Client: The target is a DUF4426 domain-containing protein from Azohydromonas: MLSFEGRFLTQRAASPAGLATWRVSFAVLALAPLLAWGQAHEQHEGNYVLRASTVSAEALPEPMRRAHGIPSGSGKAVLNVTVQRLLGSQTLNVPARVEVTAQNLMGVTTSVDVRQVLTNGMVSYLGVYDFLPREVLEFRIRAWPQGTKSSIALSFTDRLGLQ

My starting minibinder is: SELIEELIEAVRENDGDAILERLEEFIKKNPEGFYSEVIEALKENGLSPAQRDMVRFFAKYLLS

Predicted starting complex, target first:
Amino acid sequence: MLSFEGRFLTQRAASPAGLATWRVSFAVLALAPLLAWGQAHEQHEGNYVLRASTVSAEALPEPMRRAHGIPSGSGKAVLNVTVQRLLGSQTLNVPARVEVTAQNLMGVTTSVDVRQVLTNGMVSYLGVYDFLPREVLEFRIRAWPQGTKSSIALSFTDRLGLQ
Amino acid sequence: SELIEELIEAVRENDGDAILERLEEFIKKNPEGFYSEVIEALKENGLSPAQRDMVRFFAKYLLS
Repeated sequence: MLSFEGRFLTQRAASPAGLATWRVSFAVLALAPLLAWGQAHEQHEGNYVLRASTVSAEALPEPMRRAHGIPSGSGKAVLNVTVQRLLGSQTLNVPARVEVTAQNLMGVTTSVDVRQVLTNGMVSYLGVYDFLPREVLEFRIRAWPQGTKSSIALSFTDRLGLQ
Repeated sequence: SELIEELIEAVRENDGDAILERLEEFIKKNPEGFYSEVIEALKENGLSPAQRDMVRFFAKYLLS
């Protein structure tokens, strides 16, 4: 009546309800990996939105690379920048002066030359840049919408080298 | 809508050649409303902002 008291063994692990086992695992897994096309970034300032996206040149069809003078090969990417004016429920891509720099983890900063691309009144700014395998670049973009004296700034981390 | 479904599949597969082919075909069939209809269809089908920006970039090429 004694030694096999399940009472003595009844409460194995206290219900580990207080442990973070389940919450930690799910939180980490919720951070899905980046898309093959890079990321879209935006900054709102008044009635304007500055938007930027990056894409590996290898993901672009060869006719598109040729049309825009985009070199083929690994380690080449395209930055696309748009400045949009908000007009009630509508948006309009507008001309702007655009300046772009990229900084690597070593602190080396380079300017990214952009050029205007105009199609059916839709204006954007296209730049080609290099990235190394396992490289992370910090982009800093500043745009002055045409007819304004103020600028919009957008900064983001580009992780194409990690893909 | 078959064309839109094929475009969505091409975008999910990151098939740039198929994306161009499907977009060009859509533009030929619907030249006046294609841009808004395509982007809204991509959004309704859960494509990310980055995927939609890619389609806009391809569409700008075709319209140039």

Where do they meet?

Consultant: The binder's fourth helix lies across the target's Leu60, Pro61, Met64 and Leu126, with the target's Trp37 and Met122 on the flanks. All structures and outcomes here are computed, not measured. Each round modifies the best binder so far, the parent sequence.

Client: Is Phe57Leu, in helix 4, worth synthesizing for tighter binding?

Consultant: Probably not; predicted binding is about level, so the parent stays. Leucine gives up the target's Leu60 but still reaches Met64 and Leu126, suggesting an aliphatic side chain suffices.

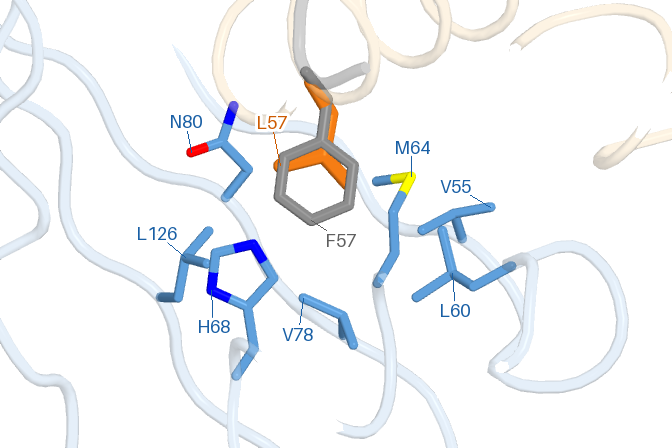
Phe57Leu near target Leu60, Met64 and Leu126, with the old side chain gray, the new one orange and target residues blue. In every panel, a dashed line is a polar contact in that particular model; the text follows the consensus of the predictions, so the two can differ.

Client: Do Asn14Arg, in a loop, and Phe58Met, in helix 4, favour binding?

Consultant: They are predicted to disfavour it and are dropped. In the parent, Asn14 hydrogen-bonds to the target's Trp37, and Phe58 covers its Leu60, Pro61 and Met64. The variant cannot be placed reliably, leaving the cause unclear.

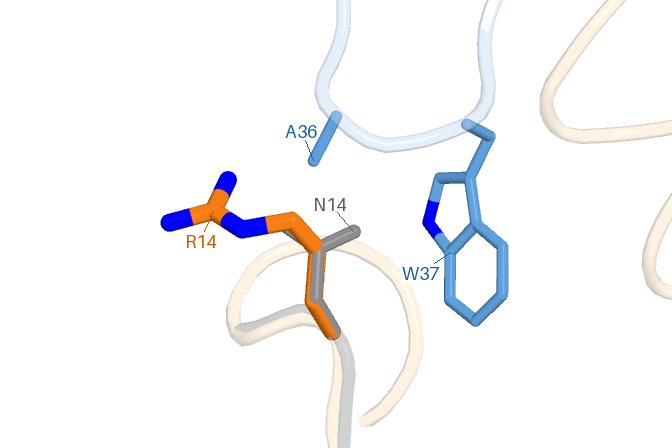
Asn14Arg, laid onto the parent's pose, beside target Ala36 and Trp37.

Client: Could Asn14Arg with Phe57Leu and Leu63Met tighten the hold?

Consultant: Yes, the modelled hold is tighter, making this the parent sequence. Arg14 lies along the target's Ala36 and Trp37, hydrogen-bonding to the Ala36 backbone. Met63, late in helix 4, rests on target Thr119, which leucine only grazed. Leu57 again sheds target Leu60. No single change can take the credit.

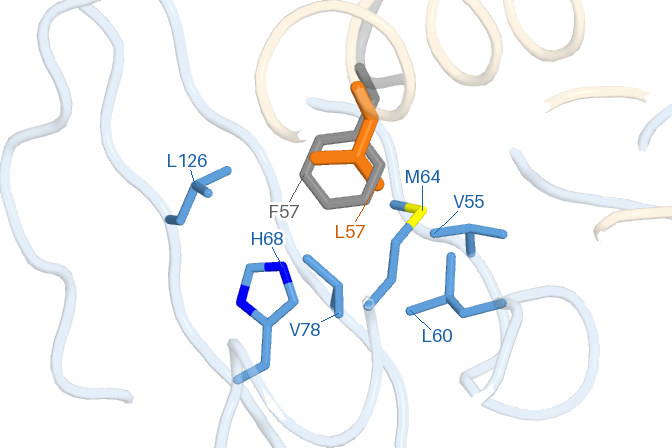
Phe57Leu among target Val55, Leu60, Met64 and Leu126.

Client: Is the binder improved by Arg56Phe and Phe58His, both in helix 4?

Consultant: It appears not; predicted binding worsens, and neither stays. Phe56 removes a positive charge near the target's Arg51 and meets Met122, but His58 loses target Leu60. A polar ring may suit that greasy patch poorly, though the changes are not separated.

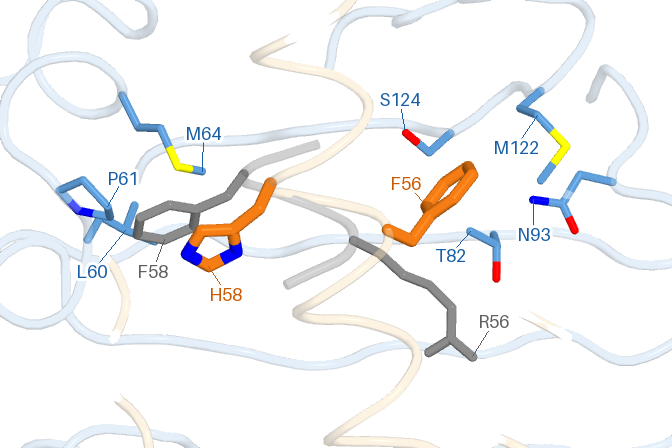
Arg56Phe and Phe58His near target Leu60, Pro61, Met64 and Met122.

Client: Is Pro49Ala, early in helix 4, worth making?

Consultant: No, it is predicted to bind worse, so proline stays. Either residue just brushes the target's Ala40. Elsewhere, binder Met63 leaves target Thr119 while binder Phe58 gains target Trp37. Proline may help set the helix's position; the local contacts offer no explanation.

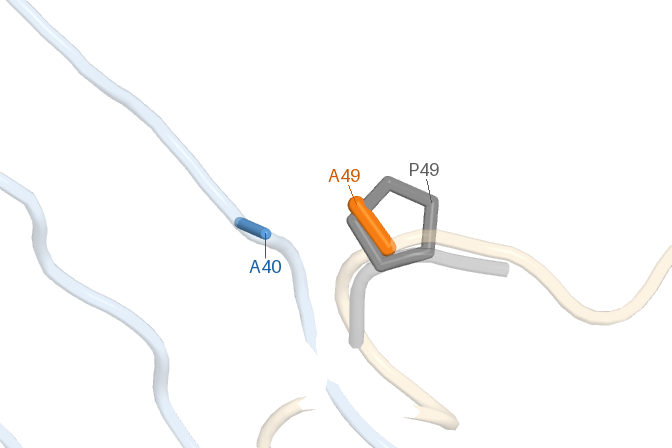
Pro49Ala beside target Ala40.

Client: How does Lys60Gln, in helix 4, affect binding?

Consultant: It favours predicted binding and joins the parent sequence. Glutamine keeps lysine's hydrogen bond to the target's Ser124 and its contact with Val117, but leaves Thr119. Plausibly, a neutral side chain costs less to shield from water against this uncharged surface.

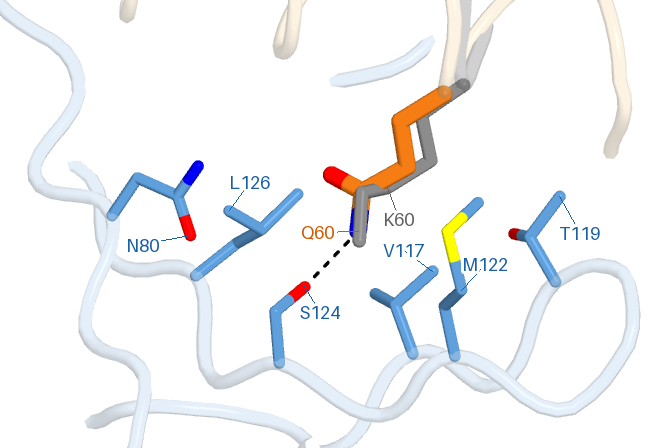
Lys60Gln near target Val117, Thr119 and Ser124.

Client: Could Phe58Met alone give a tighter hold?

Consultant: No, the computed hold is far looser, and Phe58 stays. Methionine keeps the target's Pro61 and Met64 but loses Leu60, as histidine did. This patch seems to need a broad, nonpolar ring.

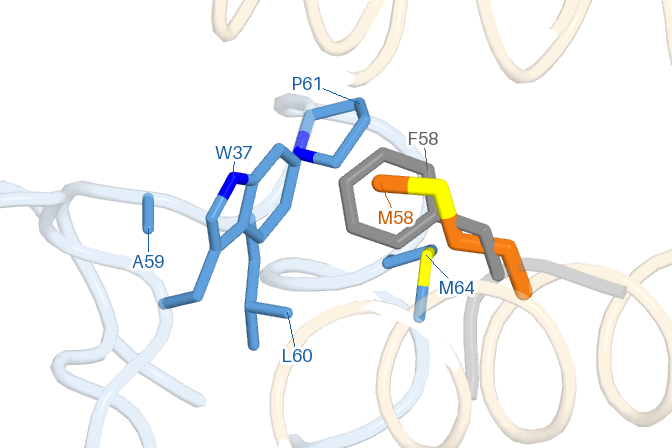
Phe58Met near target Leu60, Pro61 and Met64.

Client: Do Ile19Val, in helix 2, and Met54Ala, in helix 4, improve the binder?

Consultant: It appears so in the predictions, and both are carried forward. The smaller side chains still touch the target's Trp37, which now also meets binder Phe58 and hydrogen-bonds to the backbone of binder Val11. Binder Leu57 takes over target Val55 from Met54. Together, the changes may let the tryptophan settle in.

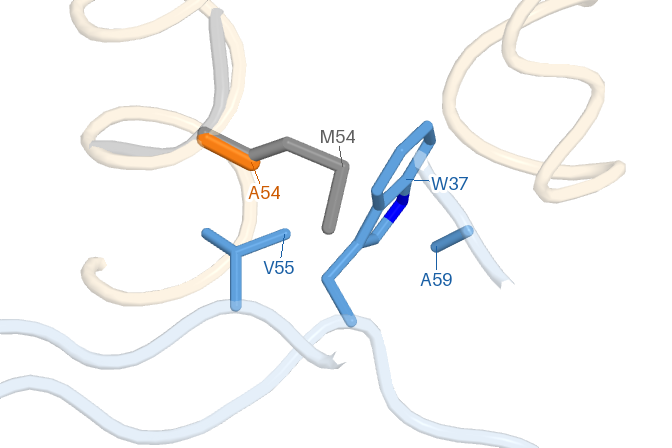
Met54Ala near target Trp37, Val55 and Ala59.

Client: Is Gly16Lys with Tyr35Phe and Leu57Gln worth synthesizing?

Consultant: No, it is expected to bind far worse, with no dependable pose, and is discarded. In the parent, Gly16 in helix 2 skims the target's Trp37, Ala59 and Pro61, and Tyr35 in helix 3 touches its Met122. Leu57 sits among target Val55, Met64, Val78 and Leu126. Crowding at 16 or polarity at 57 could be responsible.

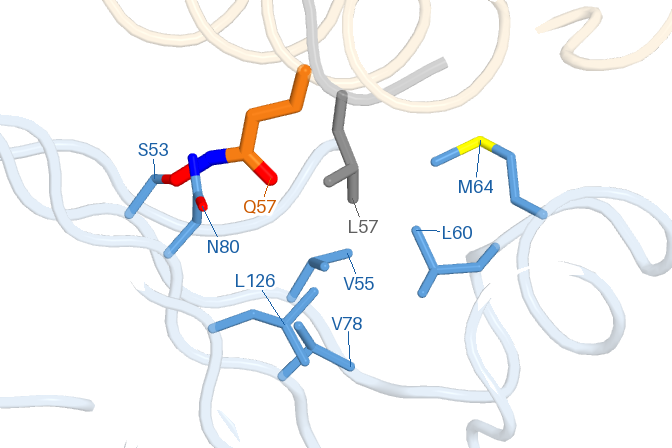
Leu57Gln among target Val55, Met64, Val78 and Leu126.

Client: Do Val11Ile, Gln51Phe and Tyr61Phe favour binding?

Consultant: They strongly disfavour it in the model, so none stays. In the parent, Val11 in helix 1 bonds to the target's Trp37, Gln51 grazes it, and Tyr61 covers target Pro63, Met64 and Ala67. Added bulk may crowd the tryptophan, but without a trustworthy pose that is conjecture.

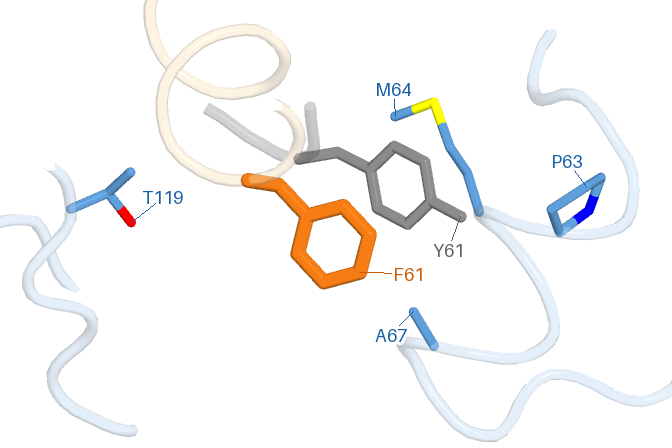
Tyr61Phe, laid onto the parent's pose, near target Pro63, Met64 and Ala67.

Client: Could Arg14Gly, Leu57Phe and Tyr61Pro strengthen the hold?

Consultant: No, the predicted hold is much looser, and the parent stands. No reliable pose emerges. Glycine removes the side chain lying along target Leu35 to Trp37, phenylalanine enlarges a central contact, and proline removes a ring and may distort helix 4. Any could contribute.

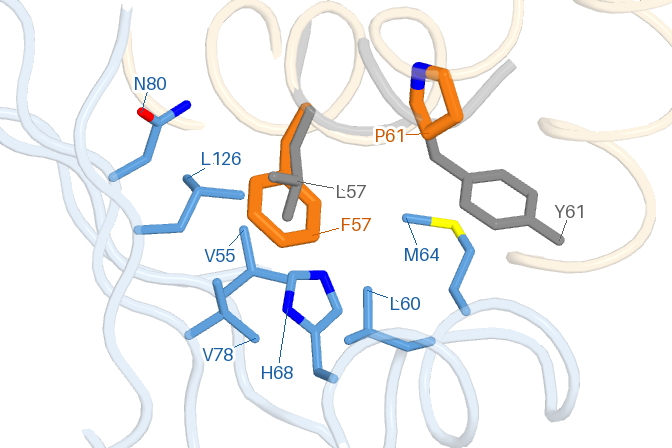
Leu57Phe and Tyr61Pro, laid onto the parent's pose, near target Leu60, Met64 and Leu126.

Client: Is the binder improved by Gly16Trp?

Consultant: It appears not; computed binding falls sharply, so glycine stays. The new ring presses on the target's Trp37, Ala59 and Pro61, but binder Val11 and Val19 lose target Trp37, and binder Arg14 loses target Leu35. Bulk here probably wedges the partners apart.

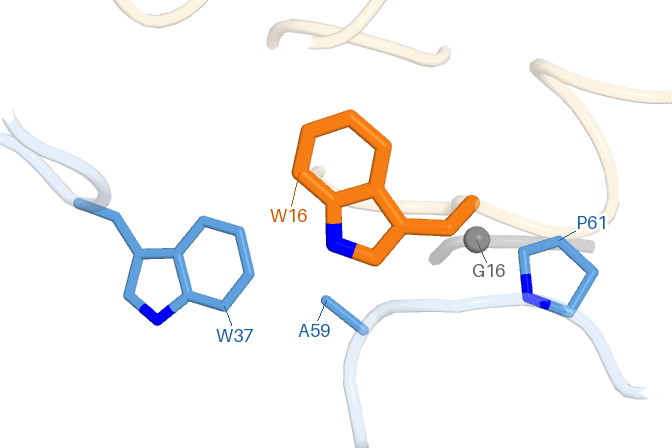
Gly16Trp against target Trp37, Ala59 and Pro61.

Client: Is Asp53Gly, in helix 4, worth making?

Consultant: Likely yes; predicted binding improves, and it enters the parent sequence. Glycine sacrifices a salt bridge to the target's Arg51 and most contact with its Ser53. However, binder Arg56 no longer sits near that arginine, so reduced repulsion may outweigh the loss.

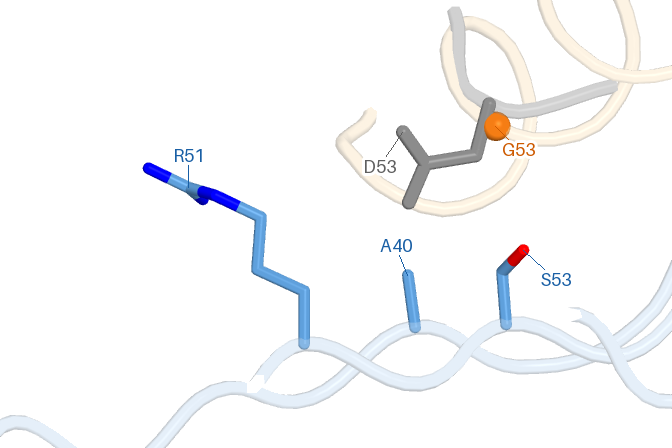
Asp53Gly near target Arg51 and Ser53.

Client: Does Gln60Met favour or disfavour binding?

Consultant: Neither, by prediction, so glutamine stays. Methionine trades the hydrogen bond to the target's Ser124 for packing against Val117, Ser124 and Leu126, apparently an even exchange.

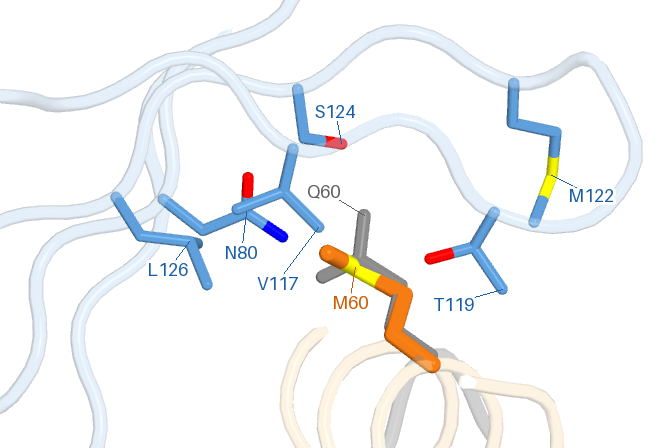
Gln60Met near target Val117, Ser124 and Leu126.

Client: Could Gln60Thr tighten the hold?

Consultant: No, the modelled hold stays similar, and the parent is kept. Threonine touches the target's Val117 without bonding to Ser124. That bond looks dispensable; avoiding lysine's charge may matter more.

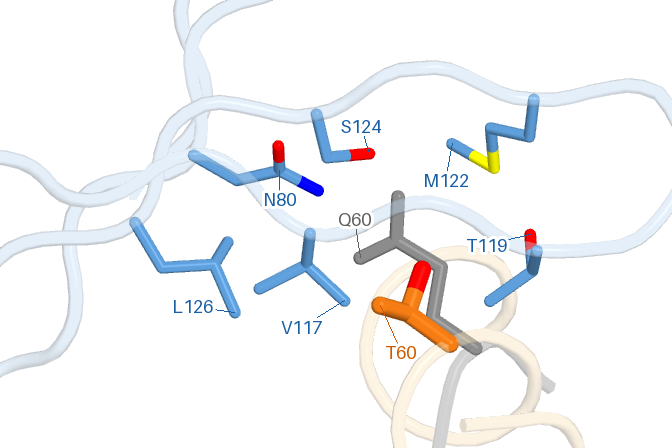
Gln60Thr near target Val117 and Ser124.

Client: Is the binder improved by Leu57Phe alone?

Consultant: It appears not; predicted binding is far worse, so leucine stays. The ring adds the target's Leu60, His68 and Asn80 but loses Val55, and binder Arg56 again approaches target Arg51. These two residues performed alike in the starting design, so the intervening changes may have left less room for a ring.

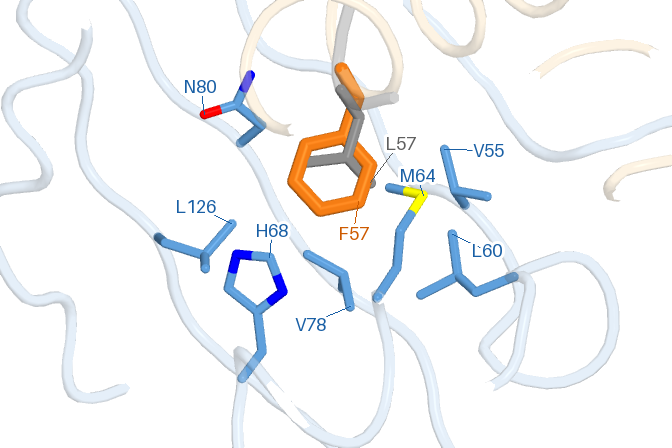
Leu57Phe among target Val55, Leu60, His68 and Asn80.

Client: Is Ser64Gln, at the binder's tail, worth synthesizing?

Consultant: Probably not; computed binding looks unchanged, and serine stays. Serine brushes the target's Thr119, and glutamine also skims Val117, probably too lightly to matter.

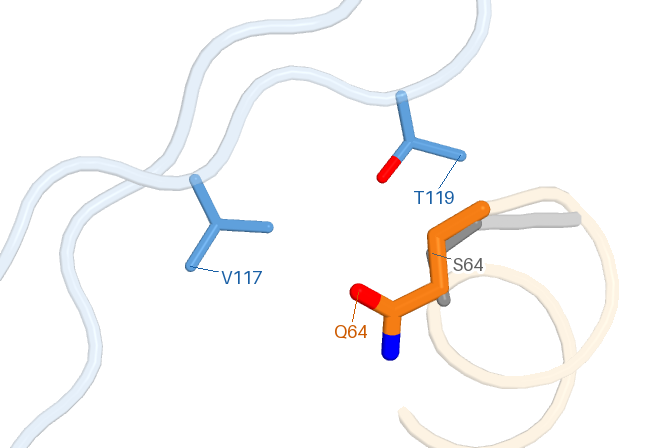
Ser64Gln near target Val117 and Thr119.

Client: How does Met63Phe affect binding?

Consultant: It makes little predicted difference, so methionine stays. The ring keeps the target's Thr119 and adds Asn120, while binder Gln60 loses its bond to target Ser124. This edge seems tolerant.

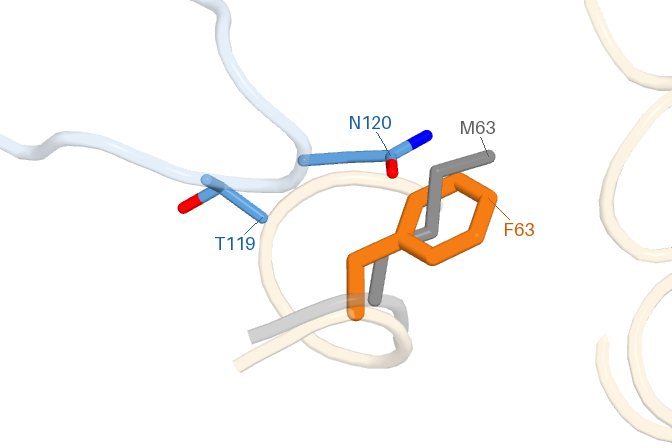
Met63Phe near target Thr119 and Asn120.

Client: Which design is best overall?

Consultant: The one combining Asn14Arg, Ile19Val, Asp53Gly, Met54Ala, Phe57Leu, Lys60Gln and Leu63Met. It is predicted to bind far better than the start, with a confidently modelled interface: SELIEELIEAVRERDGDAVLERLEEFIKKNPEGFYSEVIEALKENGLSPAQRGAVRLFAQYLMS

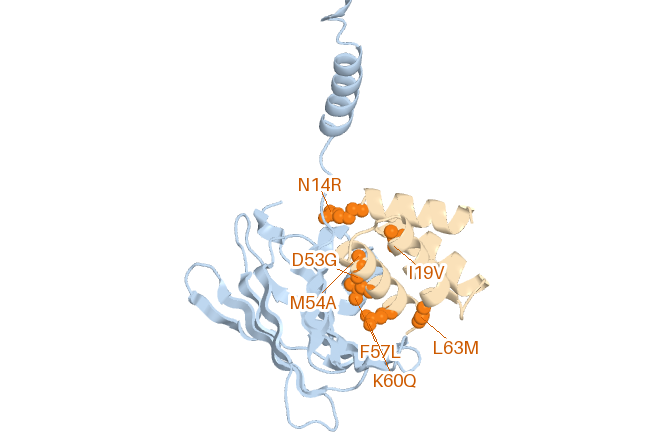
The final complex, with the target pale blue, the binder pale orange and side chains differing from the start as orange spheres.

Client: What does this target want from a binder?

Consultant: The predictions favour a nonpolar face on helix 4. Leu57 fits among the target's Val55, Met64, Val78 and Leu126, and Phe58 spans its Trp37, Leu60, Pro61 and Met64. Binder Tyr61 covers the target helix around Met64, though it is never varied alone.

Around the target's Trp37, they favour room: glycine at binder position 16 and, as a pair, Val19 and Ala54, with the Val11 backbone and Arg14 alongside. They also favour binder Pro49, Gly53 and an uncharged residue at 60, while 63 and 64 tolerate the alternatives tried.

They disfavour bulk at 16, methionine at 58, a ring at 57 in the refined interface and, more tentatively, positive charge near the target's Arg51. Extra contacts need not help if they displace existing ones.